# Side-chain changes in a minibinder against a Rikenellaceae beta sandwich domain-containing protein

A phenylalanine on a beta strand sits at the heart of this binding site, between a leucine-rich helix and an edge bearing lysine and arginine. The target is the alpha galactosidase C-terminal beta sandwich domain-containing protein from Rikenellaceae, possibly one domain of it.

Target sequence: MNTIRHWIAAAIFACIGSASWGQPSGTGNDDPCAAVRAALRQAGTDSANVVSFGNDELLACLRKGGNAMMLVDDTDAEIWGVGESGAKDDGWIAVFNKSTDTETVFVVSHEEMGLQTCPGNYALLDVLGDSPLRMGQEVKVKPRGVLFIRYRSLD

Starting minibinder, 67 residues in three helices: MNPGLVYMIRKTLLYQLGVEFPGISDETIEALKEDSKDIVSESSSAEEFVEKSRAYFAEIREILRAQ

Modelled complex:
């Protein structure tokens, strides 16, 4: 573990340094980001400690999601909605705070989730935090942070 | 795999680092985005993609904590 971690850390630092130079130079002129990937692949990334999301909702979204729709695209926020295929009123919402220094507040509401034409009762889950949400709840999203919501109609 | 969903899920995993490591630079995020891009083409199923992505970011998370 420590040897692989040190190699990966060194590659990430080199990748950061490359960005500040704009042009690599010298002997062994490999792309540092490629080096990080090579180290991870060689390690096998067979980490038994790979975090498993308890409900696997990221996988469910990839397998059952329909077309992703961008609900909000402005300077500081990007919000996506995805309906679940075969379900009328179930799906996922991804809320990205694009600001590097300002916290934002997402109000968990039918309007903000693109559900203004389906104003029913919903079970709501903060997928990454593994905790329930309530309609009307205000959720703080850290700078460069994300809120990923699973919603299911209770009808 | 649906490319729009893959984009959204990859972005979710990247931005989760921003929650855990406040102040992570855009350059670091872009470097990780570029370094992990081949996971999509190297995965033959959604399950494989999620597993490989989670493993990748788990290792990145450990490196960032060690600093």
């Amino acid at each position: 573990m420590n040897t692989i971690r040190h190699w990966i850390a060194a590659a990430i630092f080199a990748c950061i340094g490359s960005a500040s130079w704009g042009q690599p130079s010298g002997t062994g002129n490999d792309d540092p980001c490629a080096a990080v990937r090579a180290a991870l692949r060689q390690a096998g990334t067979d980490s038994a400690n790979v975090v498993s999301f308890g409900n696997d909702e990221l996988l469910a979204c990839l397998r059952k999601g329909g077309n992703a729709m961008m609900l909000v695209d402005d300077t500081d926020a990007e919000i996506w909605g995805v309906g679940e295929s075969g379900a009328k009123d179930d799906g996922w919402i991804a809320v990205f705070n694009k600001s590097t220094d300002t916290e934002t507040v997402f109000v968990v509401s039918h309007e903000e989730m693109g559900l203004q034409t389906c104003p029913g009762n919903y079970a709501l889950l903060d997928v990454l935090g593994d905790s329930p949400l309530r309609m009307g709840q205000e959720v703080k999203v850290k700078p460069r942070g994300v809120l990923f919501i699973r919603y299911r109609s209770l009808d | 795999m649906n490319p729009g969903l893959v984009y959204m899920i990859r972005k979710t995993l990247l931005y989760q680092l921003g929650v855990e490591f406040p102040g992570i630079s855009d350059e670091t995020i872009e470097a990780l985005k570029e370094d992990s891009k081949d996971i999509v083409s190297e995965s033959s199923s959604a399950e494989e993609f999620v597993e490989k992505s989670r493993a990748y970011f788990a290792e990145i998370r450990e490196i960032l904590r060690a600093q």

All structures and binding effects described here are computed, not measured.

Initially, binder helix 1 lies across target W80, F96, V146 and F148, while helix 3 meets target L59 and L62. Each variant is compared with the parent sequence, the best design up to that point.

## 1. Y56->I

With Y56->I in place, predicted binding falls sharply. The helix 3 tyrosine rests against target L40, whereas isoleucine meets target I4, W7 and I8 in a shifted pose. The aromatic ring may support an arrangement that a smaller, branched side chain cannot.

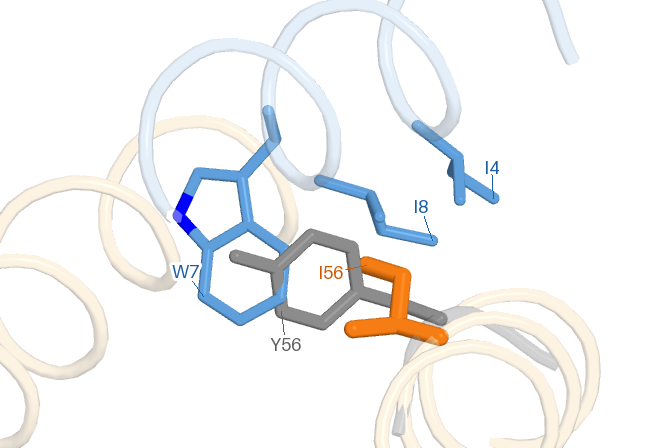
Y56->I near target I4, W7 and I8, with the parent overlaid on the new pose, the old side chain gray, the new one orange and target residues blue. The close-ups each come from a single predicted structure, whose polar contacts are dashed; only those that persist from model to model count as bonds in the text.

## 2. K52->D + I63->W

K52->D + I63->W in helix 3 greatly weakens modelled binding. Position 52 has no stable target contact with either charge. Position 63 leaves target I8, A9 and I12 for P32 and V36. Either the bulky indole or the charge reversal could be responsible.

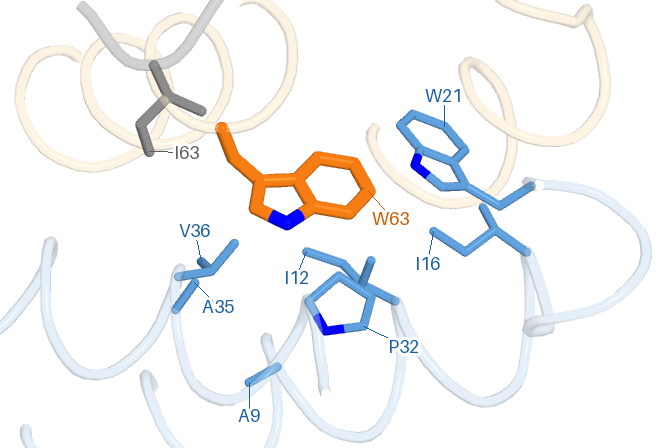
I63->W with target A9, I12, P32 and V36.

## 3. Y15->L + I60->L

The binder bearing Y15->L + I60->L is predicted to engage the target less tightly than the parent sequence does. In helix 1, leucine retains target F96 and V146 but loses G145 and the hydrogen bond to R144. Position 60 only grazes the target either way, making position 15 the likelier cause.

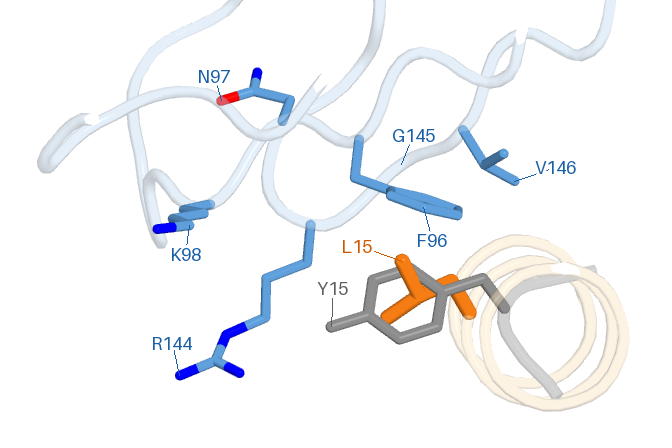
Y15->L with target F96, R144, G145 and V146.

## 4. V50->I

Computed binding under V50->I is improved. Valine in helix 3 touches only target L59, while isoleucine also reaches L58 and L62. One extra carbon apparently fills space against this hydrophobic helix. The change is carried forward.

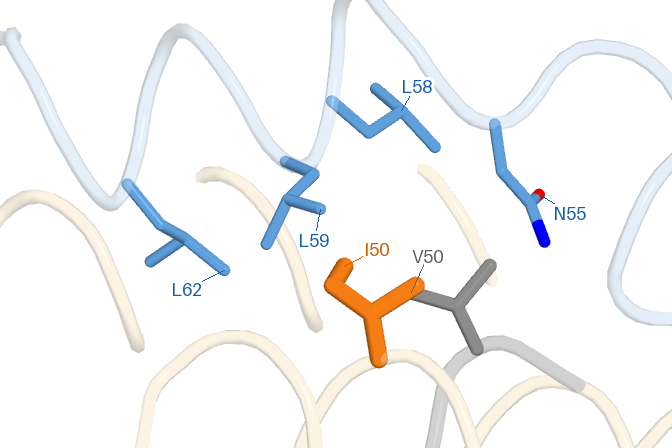
V50->I with target L58, L59 and L62.

## 5. Y15->L

After Y15->L alone, the binder is expected to hold the target more loosely than the parent sequence does. Contacts with target R144 and G145 again disappear, and binder M8 slips off target A94 and F96. Leucine seems too short and nonpolar to engage this edge of the site.

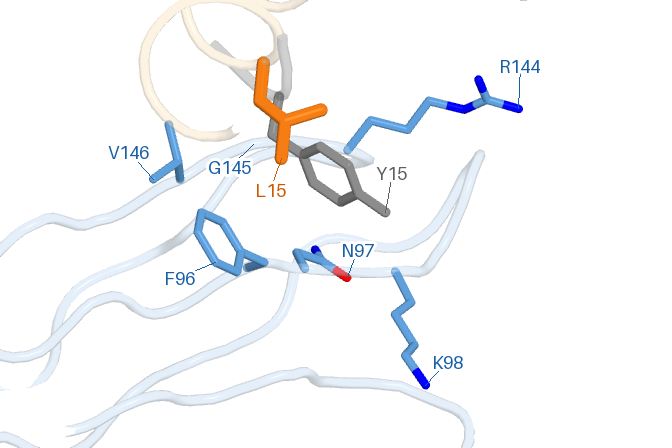
Y15->L beside target F96, R144, G145 and V146.

## 6. T12->F

For the T12->F variant, predicted binding strength shrinks markedly. The helix 1 threonine faces target F96, V146 and F148, and phenylalanine adds L58 and L128 as the pose shifts. Despite touching more residues, the rigid ring is probably too large for the helix to seat well.

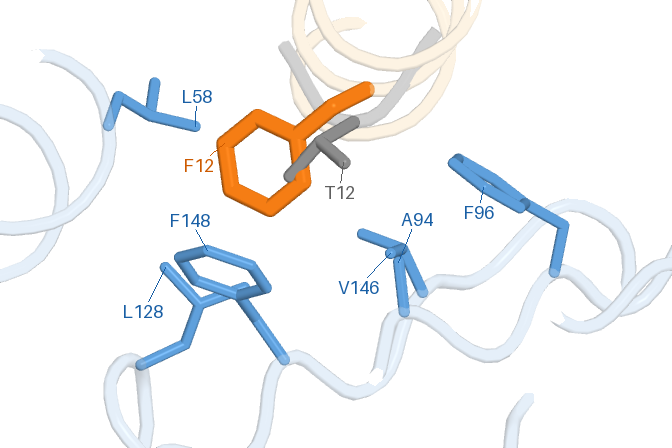
T12->F among target L58, F96, L128, V146 and F148.

## 7. V19->S + E51->A

With V19->S + E51->A in place, modelled binding rises. Position 19 trades a backbone hydrogen bond to target K142 for one to the R144 backbone, while still touching K142. Binder I24 also engages target R144, although binder Y15 loses its hydrogen bond there. Position 51 makes no lasting contact before or after. The rearranged edge may explain the gain, but neither change is isolated. Both are kept.

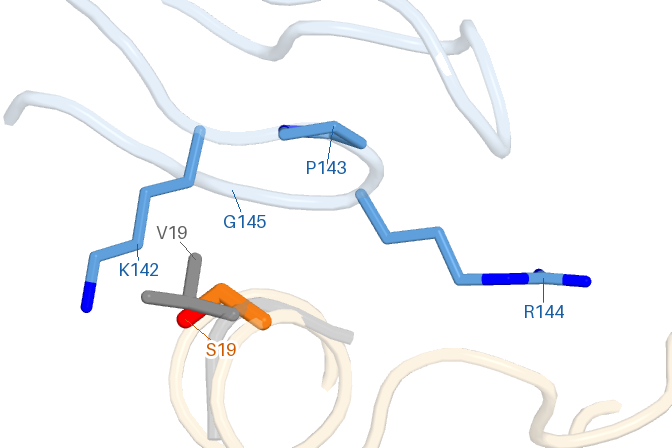
V19->S near target K142 and R144, with the parent overlaid on the new pose.

## 8. G4->Y + S19->W

G4->Y + S19->W in helix 1 severely weakens predicted binding. Glycine only brushes target A68, whereas tyrosine lies against target W80. The new tryptophan keeps target K142 but loses the R144 backbone bond. Binder L5, T12 and Q16 also lose contacts, suggesting that bulk at one or both ends unseats the helix.

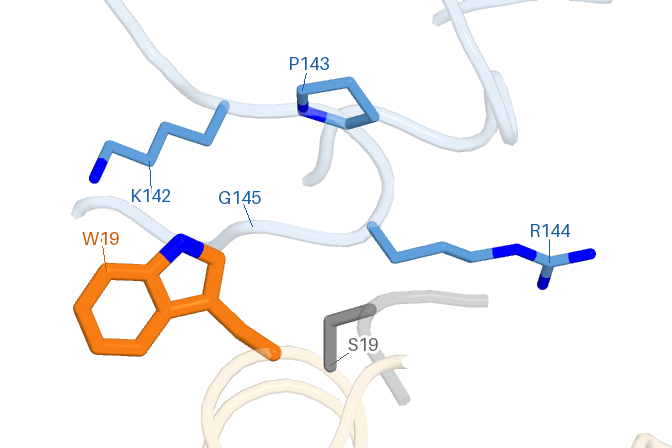
S19->W with target K142, P143, R144 and G145.

## 9. I50->A

The binder bearing I50->A is computed to engage the target less tightly than the parent sequence does. Alanine gives up target L58, L59 and L62 and meets F53 in a shifted pose. A methyl group is presumably too small to cover the leucine patch.

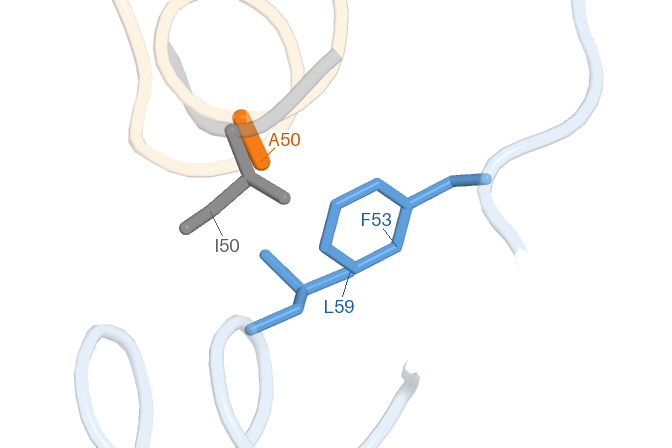
I50->A near target F53 and L59, with the parent overlaid on the new pose.

## 10. I63->L

Predicted binding under I63->L is essentially preserved. Both isomers merely graze target I12 from the end of helix 3, so their branching appears to matter little. The parent sequence is retained.

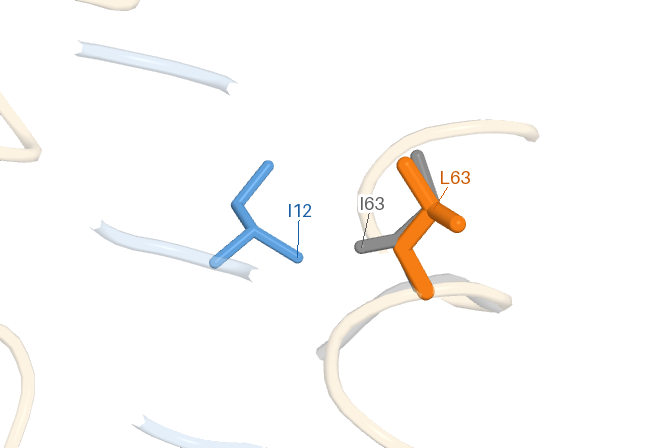
I63->L near target I12, with the parent overlaid on the new pose.

## 11. D35->S + I50->V

After D35->S + I50->V, the modelled binder holds the target more loosely than the parent sequence does. Serine in helix 2 touches target R37, where aspartate has no stable partner. Valine keeps target L59 but loses L58 and L62. This reverses variant 4 and plausibly accounts for the decline.

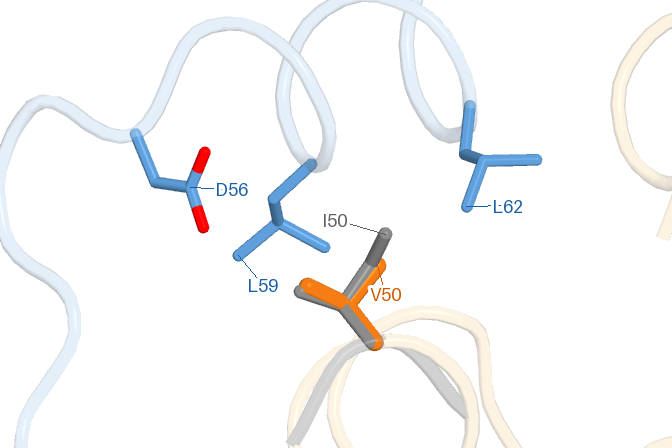
I50->V near target D56, L59 and L62, with the parent overlaid on the new pose.

## 12. M8->Q + S19->K

For the M8->Q + S19->K variant, computed binding strength shrinks drastically. In the parent sequence, M8 covers target W80, V82, A94 and F148, and S19 bonds to the target R144 backbone. The variant cannot be placed reliably, so its contacts are unknown. An amide on a hydrophobic surface and a positive charge near target K142 and R144 are both possible liabilities.

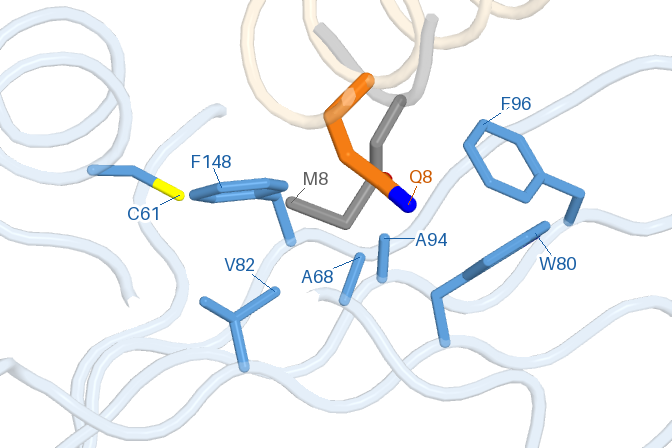
M8->Q near target W80, V82, A94 and F148, with the variant overlaid on the parent pose.

## 13. I9->A + D35->E

With I9->A + D35->E in place, predicted binding falls. Alanine in helix 1 keeps target L58 and L62 but loses C61 and F148. Position 35, previously unengaged, touches target I8 and forms a salt bridge with R5. Lost hydrophobic packing may outweigh the new ion pair, though the effects are not separated.

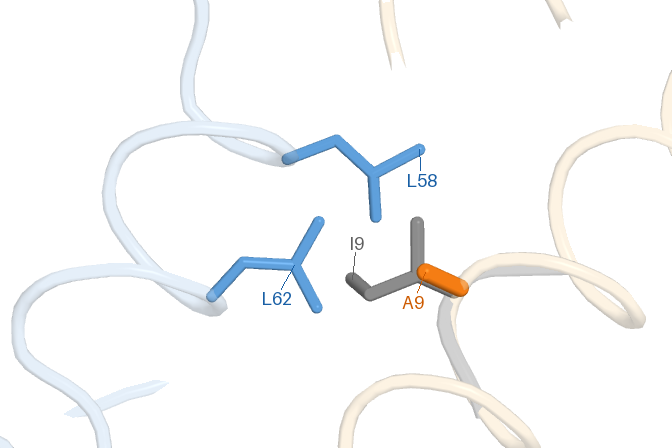
I9->A near target L58 and L62, with the parent overlaid on the new pose.

## 14. T12->I

T12->I in helix 1 strengthens modelled binding. Threonine touches target V146 and F148 in this parent sequence, and isoleucine adds L58, A94, F96 and L128. It keeps threonine's beta branching but drops the hydroxyl, which likely suits this nonpolar hollow. Binder Y7, M8 and I9 lose the same contacts as in variant 6, so those losses alone cannot explain the phenylalanine result. The change is carried forward.

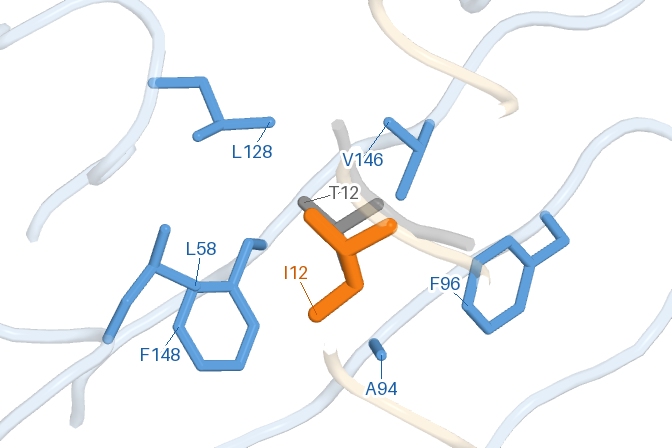
T12->I among target L58, A94, F96, L128, V146 and F148.

## 15. N2->G

The binder bearing N2->G is expected to engage the target less tightly than the parent sequence does. Asparagine, just before helix 1, skims target L62, G66 and N67, while glycine makes no persistent contact. Such faint contacts explain little, and a more flexible helix start may contribute.

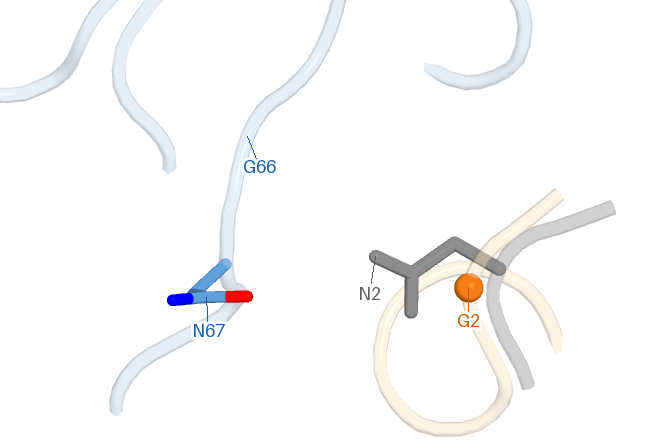
N2->G with target G66 and N67.

## 16. M8->V

Computed binding under M8->V is roughly preserved. Valine keeps target W80 but no longer reaches V82 or A94. New hydrogen bonds from binder N2 and Y7 to target N67 and E78, respectively, may compensate. The parent sequence keeps methionine.

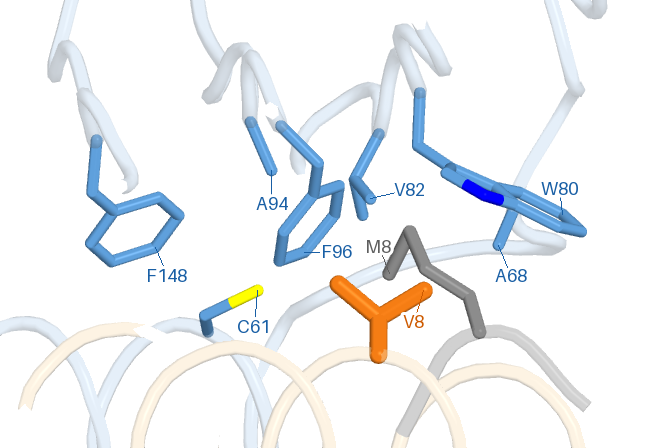
M8->V with target W80, V82 and A94.

## 17. L64->R

After L64->R, the binder is predicted to hold the target far more loosely than the parent sequence does. Leucine near the end of helix 3 rests on target I12, whereas arginine meets target W7 in a shifted pose. A charged group probably fits poorly against this hydrophobic stretch.

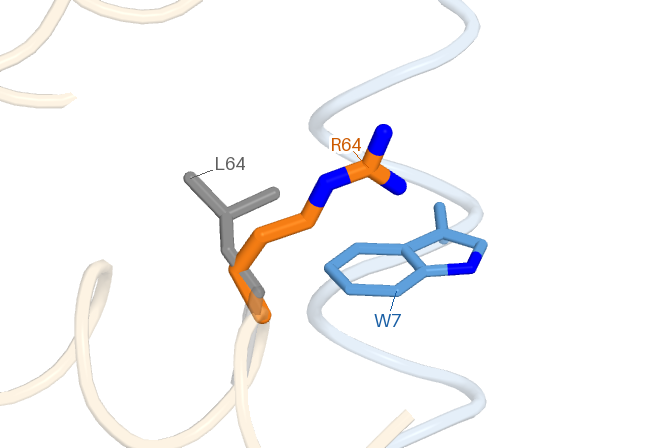
L64->R near target W7, with the parent overlaid on the new pose.

## 18. Y15->Q

For the Y15->Q variant, modelled binding strength persists at about the same level. Tyrosine lies against target F96, K98, R144, G145 and V146. Glutamine packs less widely but hydrogen-bonds to the target backbone at N97, R144 and G145. These bonds, unavailable to a leucine side chain, seem to replace the ring's contribution. The parent sequence is retained.

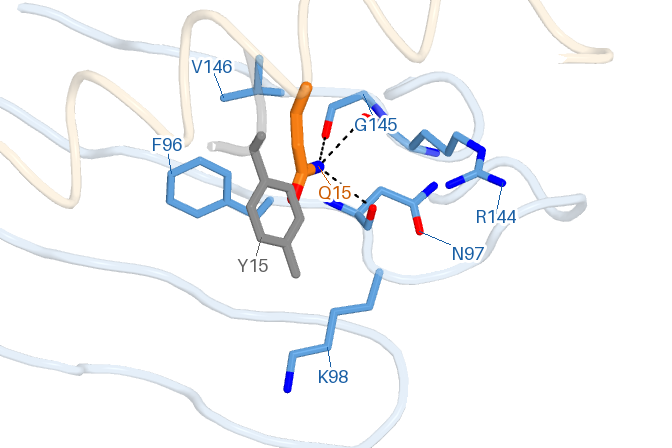
Y15->Q with target F96, N97, R144 and G145.

## 19. A46->K + L64->R

With A46->K + L64->R in place, predicted binding falls. Lysine in helix 3 keeps alanine's contact with target L62 and adds R63. Position 64 loses target I12 and finds no stable partner. The decline is milder than with L64->R alone, so lysine may partly offset it.

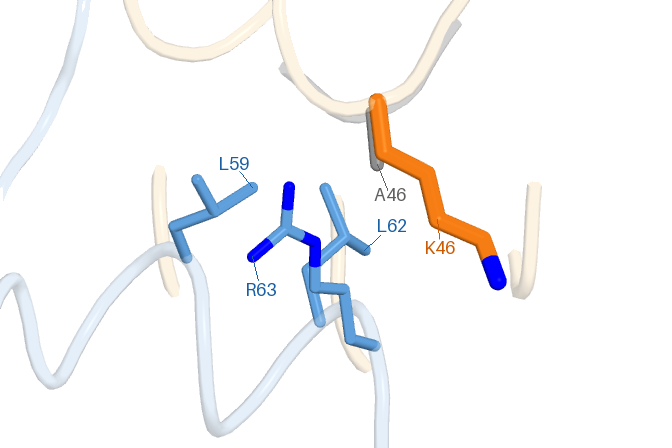
A46->K near target L59, L62 and R63, with the parent overlaid on the new pose.

## Final design and target preferences

The best design is variant 14, which carries T12->I + V19->S + V50->I + E51->A. Its interface is modelled with confidence, and it is predicted to bind far better than the starting design.

Final sequence: MNPGLVYMIRKILLYQLGSEFPGISDETIEALKEDSKDIVSESSSAEEFIAKSRAYFAEIREILRAQ

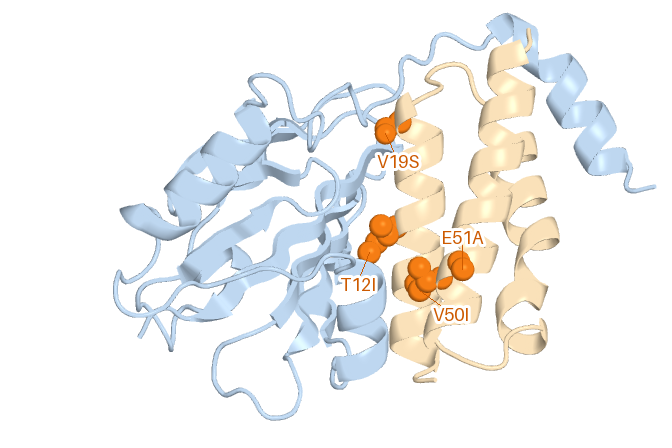
The final complex, with the target pale blue, the binder pale orange and side chains that differ from the start as orange spheres.

The predictions favor medium-sized aliphatic side chains at the center of the interface. Isoleucine does best among those tried at binder position 12, over target F96, V146 and F148, and at position 50, against target L58, L59 and L62. Binder L5, M8 and I9 extend this hydrophobic face, with valine tolerated at position 8, and binder L64 covers target I12.

At the rim, the models favor tyrosine or glutamine at binder position 15, both able to reach target R144 and G145. Serine at position 19 is favored in combination with alanine at 51. Binder K11, D26, D35 and R54 form modelled salt bridges with target E78, R144, R5 and D56, respectively, although their individual value is untested.

The predictions argue against phenylalanine at binder position 12, leucine at 15, smaller residues at 50, arginine at 64, glycine at 2 and isoleucine at 56. Paired changes also suggest caution with bulky residues at 4, 19 and 63, a polar residue at 8 and alanine at 9.